Interviewer: The target is a DUF6455 domain-containing protein from Xanthobacteraceae: MRVDTIDERLALFRQMMERAGLDPESTTISEEALMAAAQRCLGCRVGEECRTWLRDVPDHHPPAGFCRNVETFAAWVEQQVSEDLARREQAGSVGTGATGVA

The starting nanobody is: QLQLQESGPGLVKPSETLSLTCTVSGGSSRWILYVWGWIRQPPGKGLEWIGHIYFNGTTNYNPSLENRVTISVDTSKNQFSLKLSSVTAADTAVYYCAREALDISHGSYEVVRGQGTLVTVSS

Modelled complex:
Amino acid sequence: MRVDTIDERLALFRQMMERAGLDPESTTISEEALMAAAQRCLGCRVGEECRTWLRDVPDHHPPAGFCRNVETFAAWVEQQVSEDLARREQAGSVGTGATGVA
Amino acid sequence: QLQLQESGPGLVKPSETLSLTCTVSGGSSRWILYVWGWIRQPPGKGLEWIGHIYFNGTTNYNPSLENRVTISVDTSKNQFSLKLSSVTAADTAVYYCAREALDISHGSYEVVRGQGTLVTVSS
Repeated sequence: MRVDTIDERLALFRQMMERAGLDPESTTISEEALMAAAQRCLGCRVGEECRTWLRDVPDHHPPAGFCRNVETFAAWVEQQVSEDLARREQAGSVGTGATGVA
Repeated sequence: QLQLQESGPGLVKPSETLSLTCTVSGGSSRWILYVWGWIRQPPGKGLEWIGHIYFNGTTNYNPSLENRVTISVDTSKNQFSLKLSSVTAADTAVYYCAREALDISHGSYEVVRGQGTLVTVSS
């Protein structure tokens, strides 16, 4: 069994986040939360399954069930969706001024 | 947006220690996500990897330099550093700090480099 290097594990971590639609550089994710999630990935023993999944699964796919970060990523996705919805509701406040006759 | 800036003396005497600091600024530093390294380019030659460090202090060094190289990181100051001991004229080069990220899908590294700083070793 091959042992991943740290840079290989960090690459998998970033790709798993991106596949779920998360931005690893997002400032809405705290440094503490990001560090905890990355440390879970560094200690993970299913790196080959992770690589296979990343090859086979398209972008914006729900987080993989085998991943130690599945619940964390799902929570971050829900937070991102809620924030996006709030922004759209603020931006759409003028949409009710229809000129309509008839 | 991420910026890396090298600082340190531009002239170092033979047998002394070359010491450089890279200051990381712009946005969140995200130290955990990346690998932080030093590379150099001697005049008229290609790029030479010196070494790198992870957020946790683990280092890897170019075997040709490892007896003389120390890389360290201080995330509280948003800095990482290079010390190269016992320098000679062969160590004259442009030195760059860099943030590196492996792209497993393409088998390549994505690199963000500083502007570079010339260090001349001369008596």

Designer: All structures and outcomes here come from computation, not from experiment.

Interviewer: What does L33Y/I104L do to the binder?

Designer: Leu33 rests against target Phe13, Arg14, Pro24 and Leu34, and Ile104 against target Glu8 and Leu12. Predicted binding is essentially unchanged, so the start remains the working design. Tyr33 reaches target Met17, but binder Arg30 loses its salt bridge, so gains may offset losses.

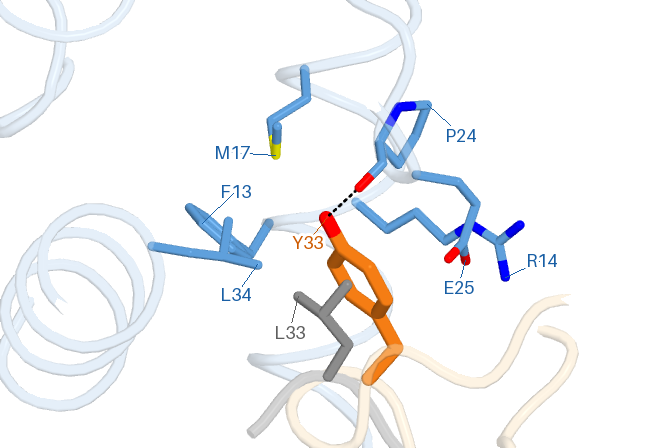
L33Y is shown, old side chain gray and new orange, with target Phe13, Arg14 and Met17 in blue. Each close-up shows one of several predicted models, with close polar atoms joined by dashes; the text goes by what most predictions agree on, which may be fewer bonds.

Interviewer: And V35A?

Designer: Val35 touches target Asp7. The edit is predicted to boost binding and is kept. Ala35 only grazes Asp7, while binder Tyr54 gains contact with target Leu10. A smaller side chain may let its neighbors settle closer.

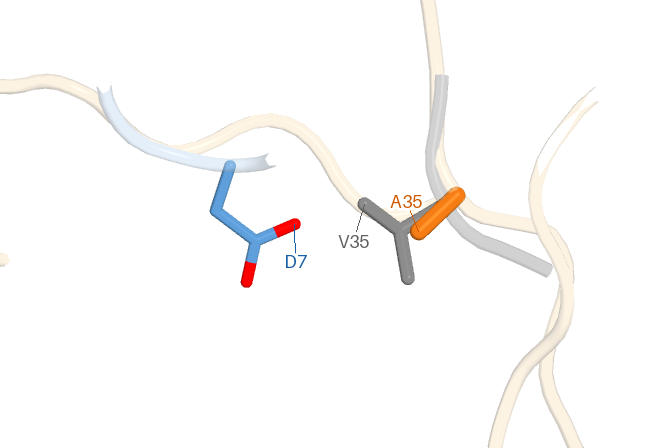
V35A is shown beside target Asp7.

Interviewer: What about S28K?

Designer: Ser28 hydrogen-bonds to the backbone of target Glu25. The modelled interaction holds level, and serine stays. Lys28 touches target Thr27 instead, apparently an even trade.

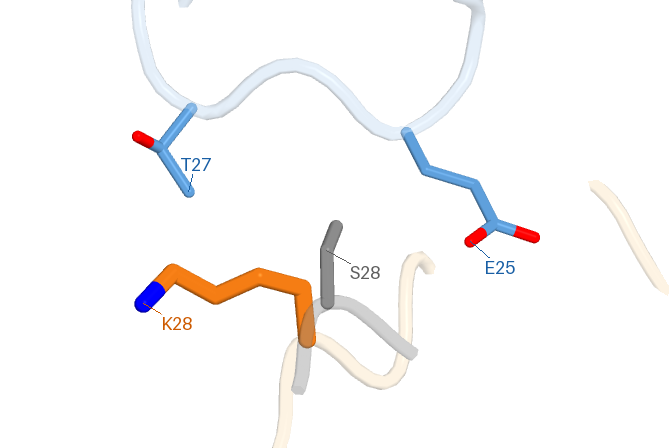
S28K is shown with target Glu25 and Thr27.

Interviewer: How does I32F/T58G/L102Y/S108G fare?

Designer: Ile32 touches target Leu34 and Met35, Thr58 target Ile6, and Leu102 target Asp7, Glu8, Ala11 and Arg14. Ser108 has no lasting partner. The set is computed to be neutral and is dropped. Phe32 adds target Glu31 and Ala38 and Tyr102 keeps leucine's contacts, but Gly58 loses Ile6, perhaps cancelling any gain.

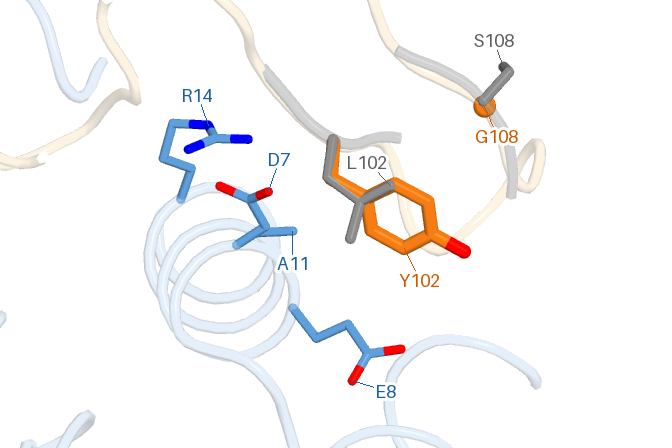
L102Y/S108G is shown with target Asp7, Glu8, Ala11 and Arg14.

Interviewer: And Y54R/R99Q?

Designer: Tyr54 lies against target Ile6 and Leu10 and hydrogen-bonds to Asp7, while Arg99 forms a salt bridge with target Glu25. The modelled interaction gets much weaker. Arg54 pairs with Asp7 but leaves Leu10, and Gln99 loses the bridge. The new charge pair seemingly cannot cover those losses.

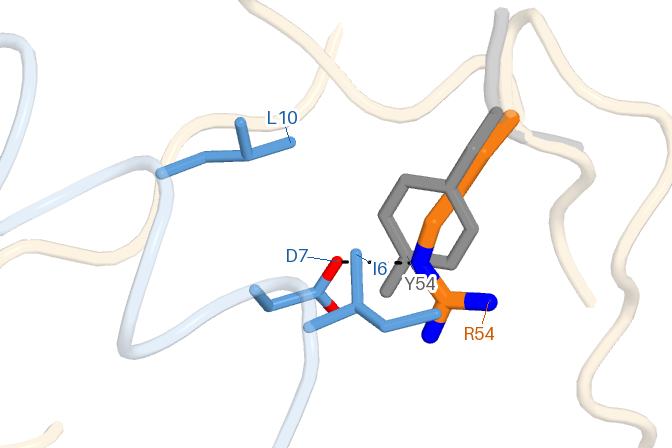
Y54R is shown with target Ile6, Asp7 and Leu10.

Interviewer: What happens with S28R/Y109W?

Designer: Ser28 hydrogen-bonds to target Glu25, and Tyr109 to target Asp7. Predicted binding hardly moves, and neither edit is kept. Arg28 only brushes the target loop, and Trp109 touches Asp7 without a hydrogen bond, suggesting both bonds are dispensable.

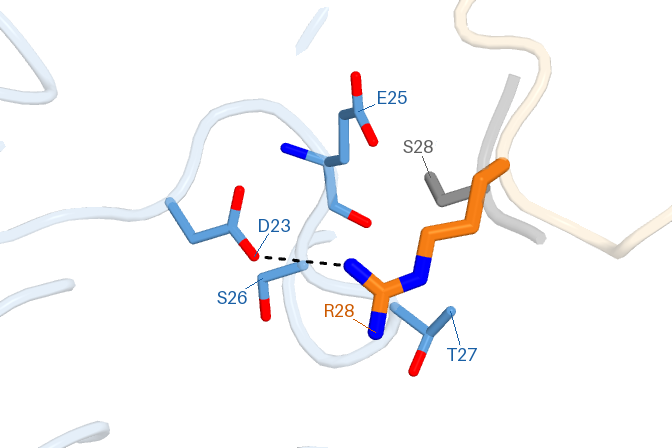
S28R is shown with target Glu25, Ser26 and Thr27.

Interviewer: And with Y54K/I104V?

Designer: Tyr54 covers target Ile6, Asp7 and Leu10, and Ile104 target Glu8, Ala11 and Leu12. The pair is predicted to diminish binding greatly, leaving no reliable placement from which to read contacts. Losing the aromatic ring is a plausible cause, though it is not isolated.

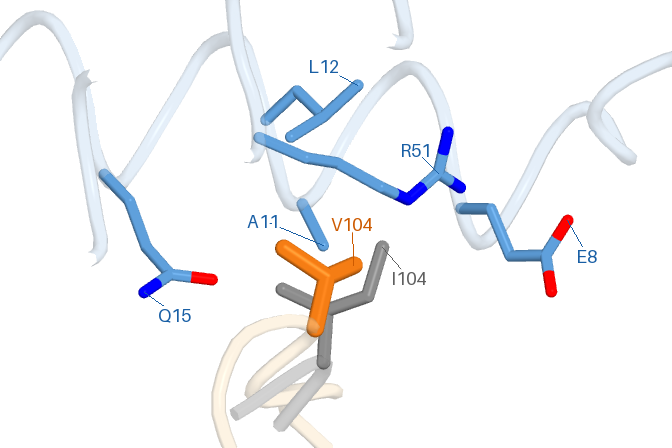
I104V is shown with target Glu8, Ala11 and Leu12.

Interviewer: What about S28P/I32F?

Designer: Ser28 holds target Glu25, and Ile32 meets target Leu34 and Met35. This is computed to be favorable, and both edits join the working design. Pro28 touches target Thr27, and Phe32 extends to target Glu31 and Ala38. Wider helix coverage may help, but Phe32 also appears in a neutral trial, so the credit is uncertain.

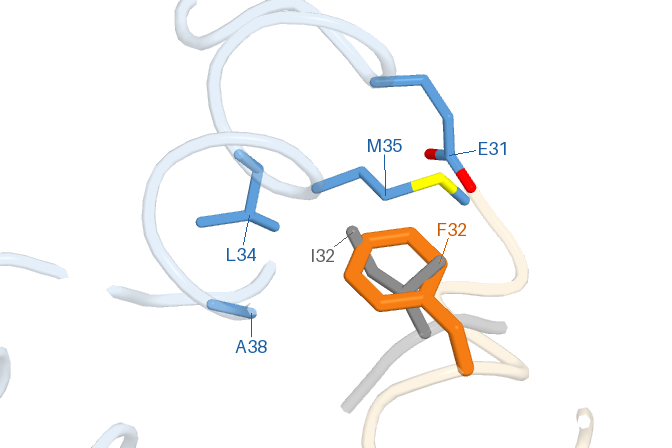
I32F is shown with target Glu31, Leu34, Met35 and Ala38.

Interviewer: How does S29V/Y34N do?

Designer: Ser29 makes no consistent contact, while Tyr34 leans on target Arg14 and hydrogen-bonds to Glu25. The modelled interaction gets far weaker, and the binder's placement becomes uncertain. Asparagine is probably too short to span both partners, though Val29 may contribute.

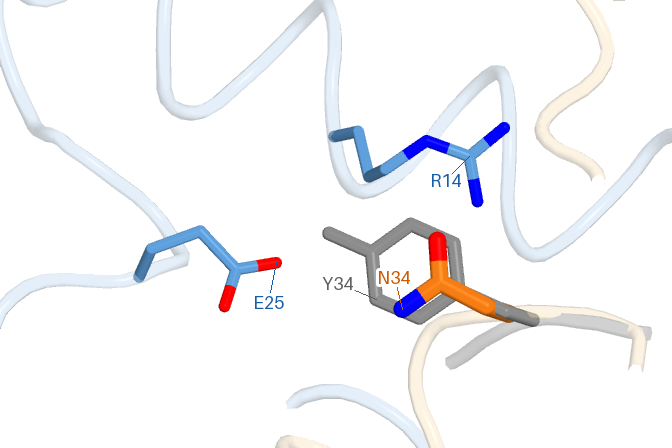
Y34N is shown with target Arg14 and Glu25.

Interviewer: And R30F/L33V/Y34F/R99Q?

Designer: Arg30 bonds to the target backbone at Pro24, Ser26 and Ile29 and pairs with Glu31. Leu33 touches target Phe13, Arg14 and Leu34, while Tyr34 and Arg99 engage target Glu25. The set is computed to be highly unfavorable, with no trustworthy structure. Removing so many polar links at once is the likely reason.

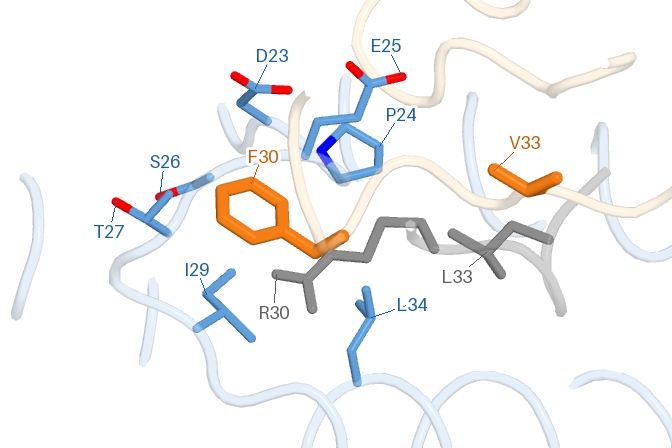
R30F/L33V is laid onto the earlier design's pose, with target Pro24, Glu25, Ser26 and Leu34.

Interviewer: What does W31L/F32I/L102Y/Y109I do?

Designer: Trp31 has no regular partner, and Phe32 covers the target helix around Leu34. Leu102 meets target Asp7, Glu8, Ala11 and Arg14, and Tyr109 hydrogen-bonds to target Asp7. The modelled interaction gets stronger, so all four carry forward. Leu31 stays unengaged, Ile32 gives up target Ala38, Tyr102 keeps the same partners, and Ile109 touches Asp7 without bonding. New backbone hydrogen bonds from binder Ser29 and Arg30 to target Glu25 may outweigh binder Arg99's lost salt bridge, but no single edit can be credited.

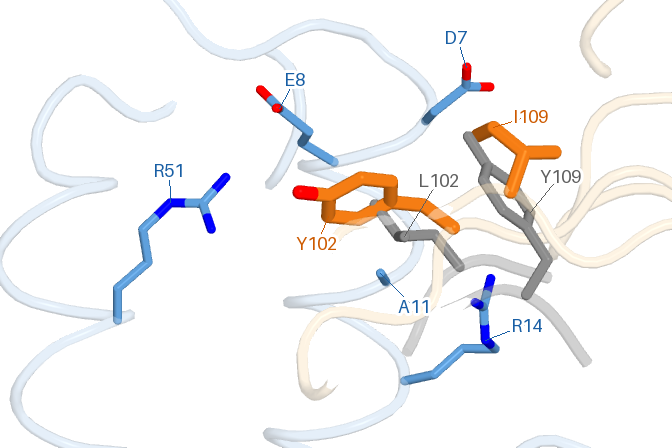
L102Y/Y109I is shown with target Asp7, Glu8, Ala11 and Arg14.

Interviewer: And I32R?

Designer: Ile32 sits against target Glu31, Leu34 and Met35. This edit is predicted to diminish binding sharply. Arg32 leaves Leu34 and forms a salt bridge with Glu31, while binder Arg30 loses its own. The arginines probably compete for one carboxylate, and hydrophobic contact is sacrificed too.

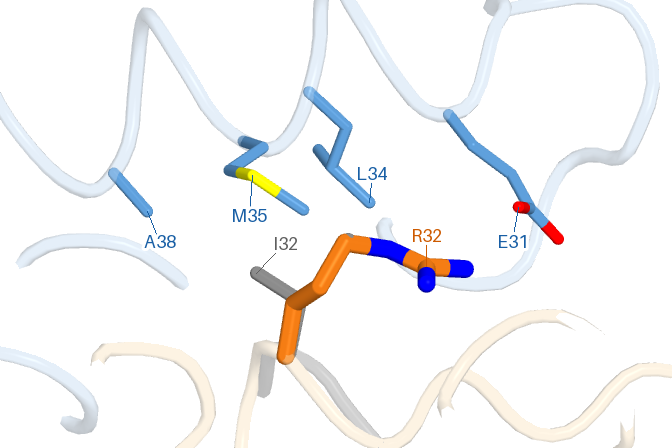
I32R is shown with target Glu31, Leu34 and Met35.

Interviewer: What about R30W/Y54V/N56Y/Y102D?

Designer: Arg30 grips the target loop and Glu31, Tyr54 and Tyr102 both meet target Asp7, and Asn56 skims target Ile6, Gln39 and Leu42. The result is computed to be very unfavorable, without a dependable pose. Plausibly, tryptophan cannot replace arginine's bonds, and Asp102 is repelled by target Asp7 and Glu8.

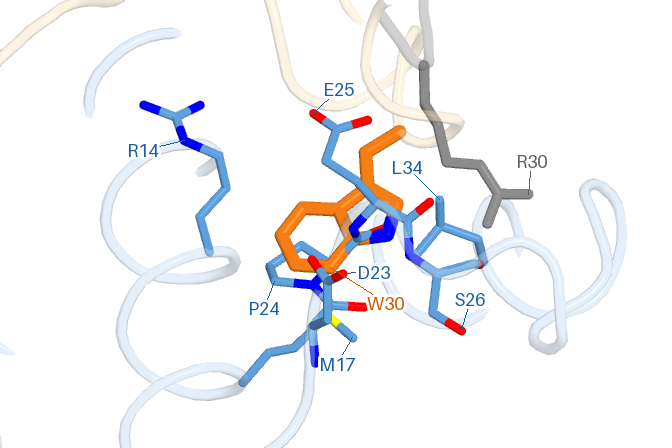
R30W is laid onto the earlier design's pose, with target Pro24, Glu25, Ser26 and Leu34.

Interviewer: And S29N/R30N/N56L/I104K?

Designer: Ser29 and Arg30 bond to the target loop around Glu25, Asn56 makes glancing contacts, and Ile104 touches target Ala11, Leu12 and Gln15. The modelled interaction gets much weaker, and the new contacts cannot be trusted. Shortening Arg30 and putting a charge beside target Leu12 are both suspects.

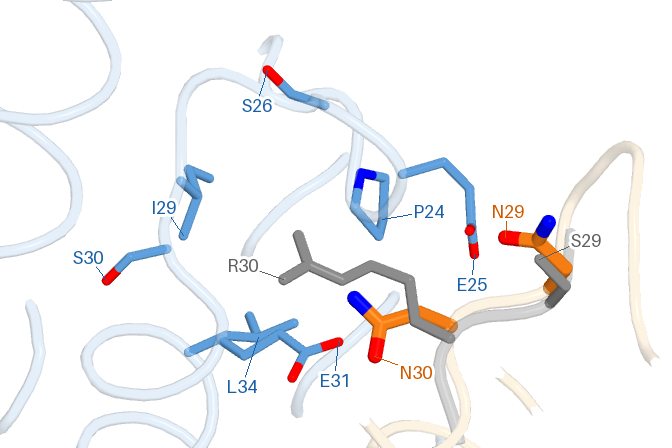
S29N/R30N is shown with target Glu25, Ser26, Ile29 and Glu31.

Interviewer: How does P28K/I32V fare?

Designer: Pro28 touches target Glu25, and Ile32 target Glu31, Leu34 and Met35. Together the edits are predicted to boost binding, and they enter the working design. Lys28 keeps Glu25, and Val32 keeps just the hydrophobic partners. Lysine may suit the acidic loop, but S28K alone is neutral earlier, so valine's fit or the changed surroundings may matter.

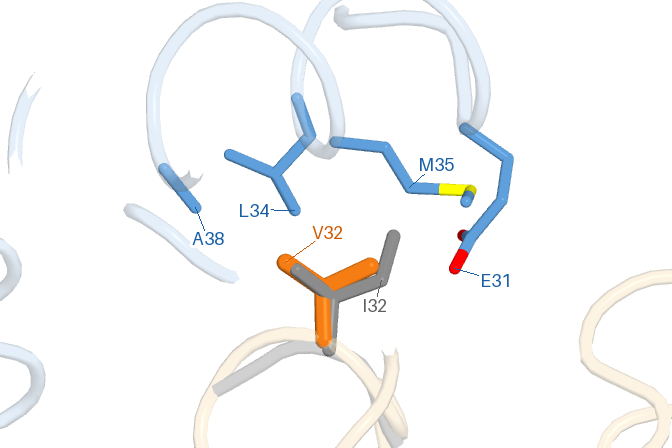
I32V is shown with target Glu31, Leu34 and Met35.

Interviewer: And K28S/V32L/N56I/V111T?

Designer: Lys28 meets target Glu25, and Val32 target Leu34 and Met35. Asn56 brushes target Gln39 and Leu42, and Val111 lacks a stable contact. The combination is computed to be unfavorable. Ser28 nearly loses Glu25, Leu32 keeps valine's partners, and Ile56 reaches target Met35 and Leu42. Binder Phe55 loses target Ala38 and Leu42, perhaps crowded out.

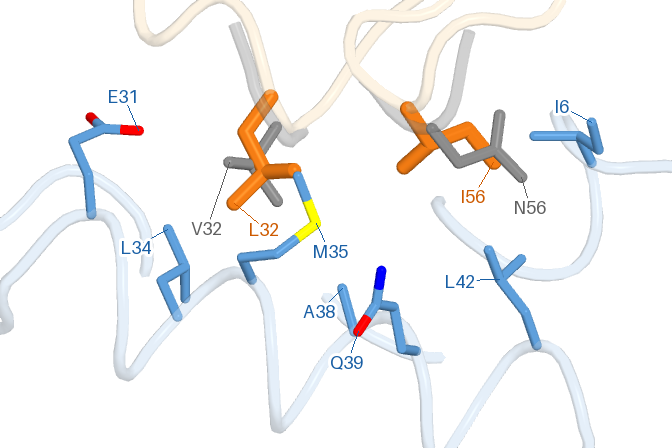
V32L/N56I is shown with target Leu34, Met35, Ala38 and Leu42.

Interviewer: What happens with K28V/L33E/Y54T/Y102R?

Designer: Lys28 touches target Glu25, Leu33 nestles by target Phe13 and Leu34, and Tyr54 and Tyr102 hydrogen-bond to target Asp7 and Glu8, respectively. The modelled interaction gets far weaker, with no convincing arrangement. Burying glutamate and removing two rings could each be costly.

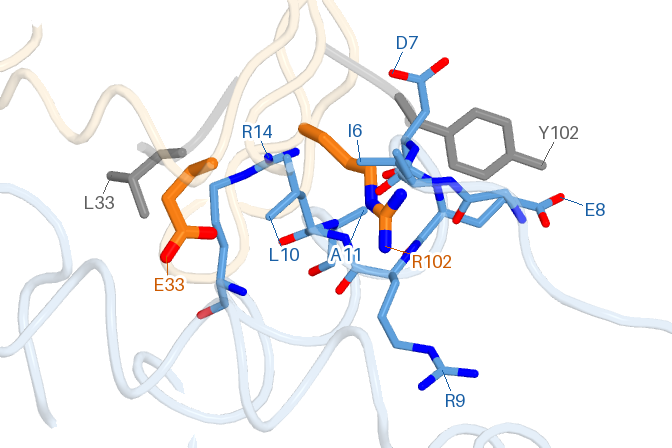
L33E/Y102R is laid onto the earlier design's pose, with target Asp7, Glu8, Ala11 and Arg14.

Interviewer: What about Y34E?

Designer: Tyr34 spans target Arg14 and Glu25. The edit is computed to be strongly unfavorable. Glu34 gains a salt bridge with Arg14 but loses the hydrogen bond to Glu25, which probably repels it. Binder Lys28, Tyr102 and Ile109 also lose contacts.

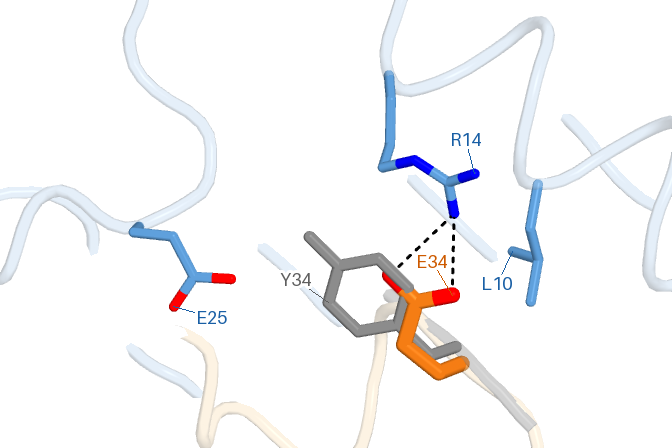
Y34E is shown with target Leu10, Arg14 and Glu25.

Interviewer: And L33K?

Designer: Leu33 contacts target Phe13, Arg14, Pro24, Glu25 and Leu34. Lysine is predicted to diminish binding greatly. It loses Pro24 and Glu25, and binder Tyr34 loses its hydrogen bond. This largely hydrophobic site seems to tolerate tyrosine's bulk but not a charge.

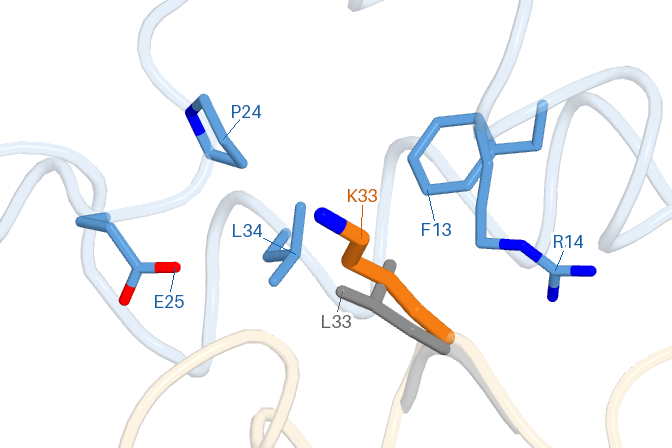
L33K is shown with target Phe13, Arg14, Pro24 and Leu34.

Interviewer: Which design ranks highest?

Designer: The one carrying S28K/W31L/I32V/V35A/L102Y/Y109I, which is predicted to bind far better than the start: QLQLQESGPGLVKPSETLSLTCTVSGGKSRLVLYAWGWIRQPPGKGLEWIGHIYFNGTTNYNPSLENRVTISVDTSKNQFSLKLSSVTAADTAVYYCAREAYDISHGSIEVVRGQGTLVTVSS

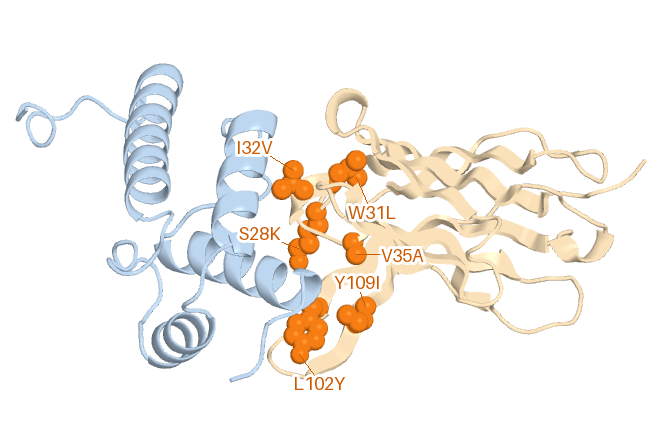
The final complex is shown, target pale blue and binder pale orange, with side chains that differ from the start as orange spheres.

Interviewer: What does this target want from a binder?

Designer: In CDR1, the predictions favor Arg30 to bond with the target loop and Glu31, a hydrophobic residue such as valine at 32, an uncharged one such as leucine at 33, and Tyr34 between target Arg14 and Glu25. Small alanine beats valine at binder position 35.

Along the target helices, they favor aromatic or hydrophobic side chains: binder Tyr54, Phe55, Tyr102, Ile104 and Ile109. That advice, like the case for Arg30, rests on contacts and combined edits. Binder position 28 is permissive.

The clearest things to avoid are the charges tried at binder positions 32, 33 and 34. Each greatly weakens predicted binding on its own, even where it forms a new salt bridge.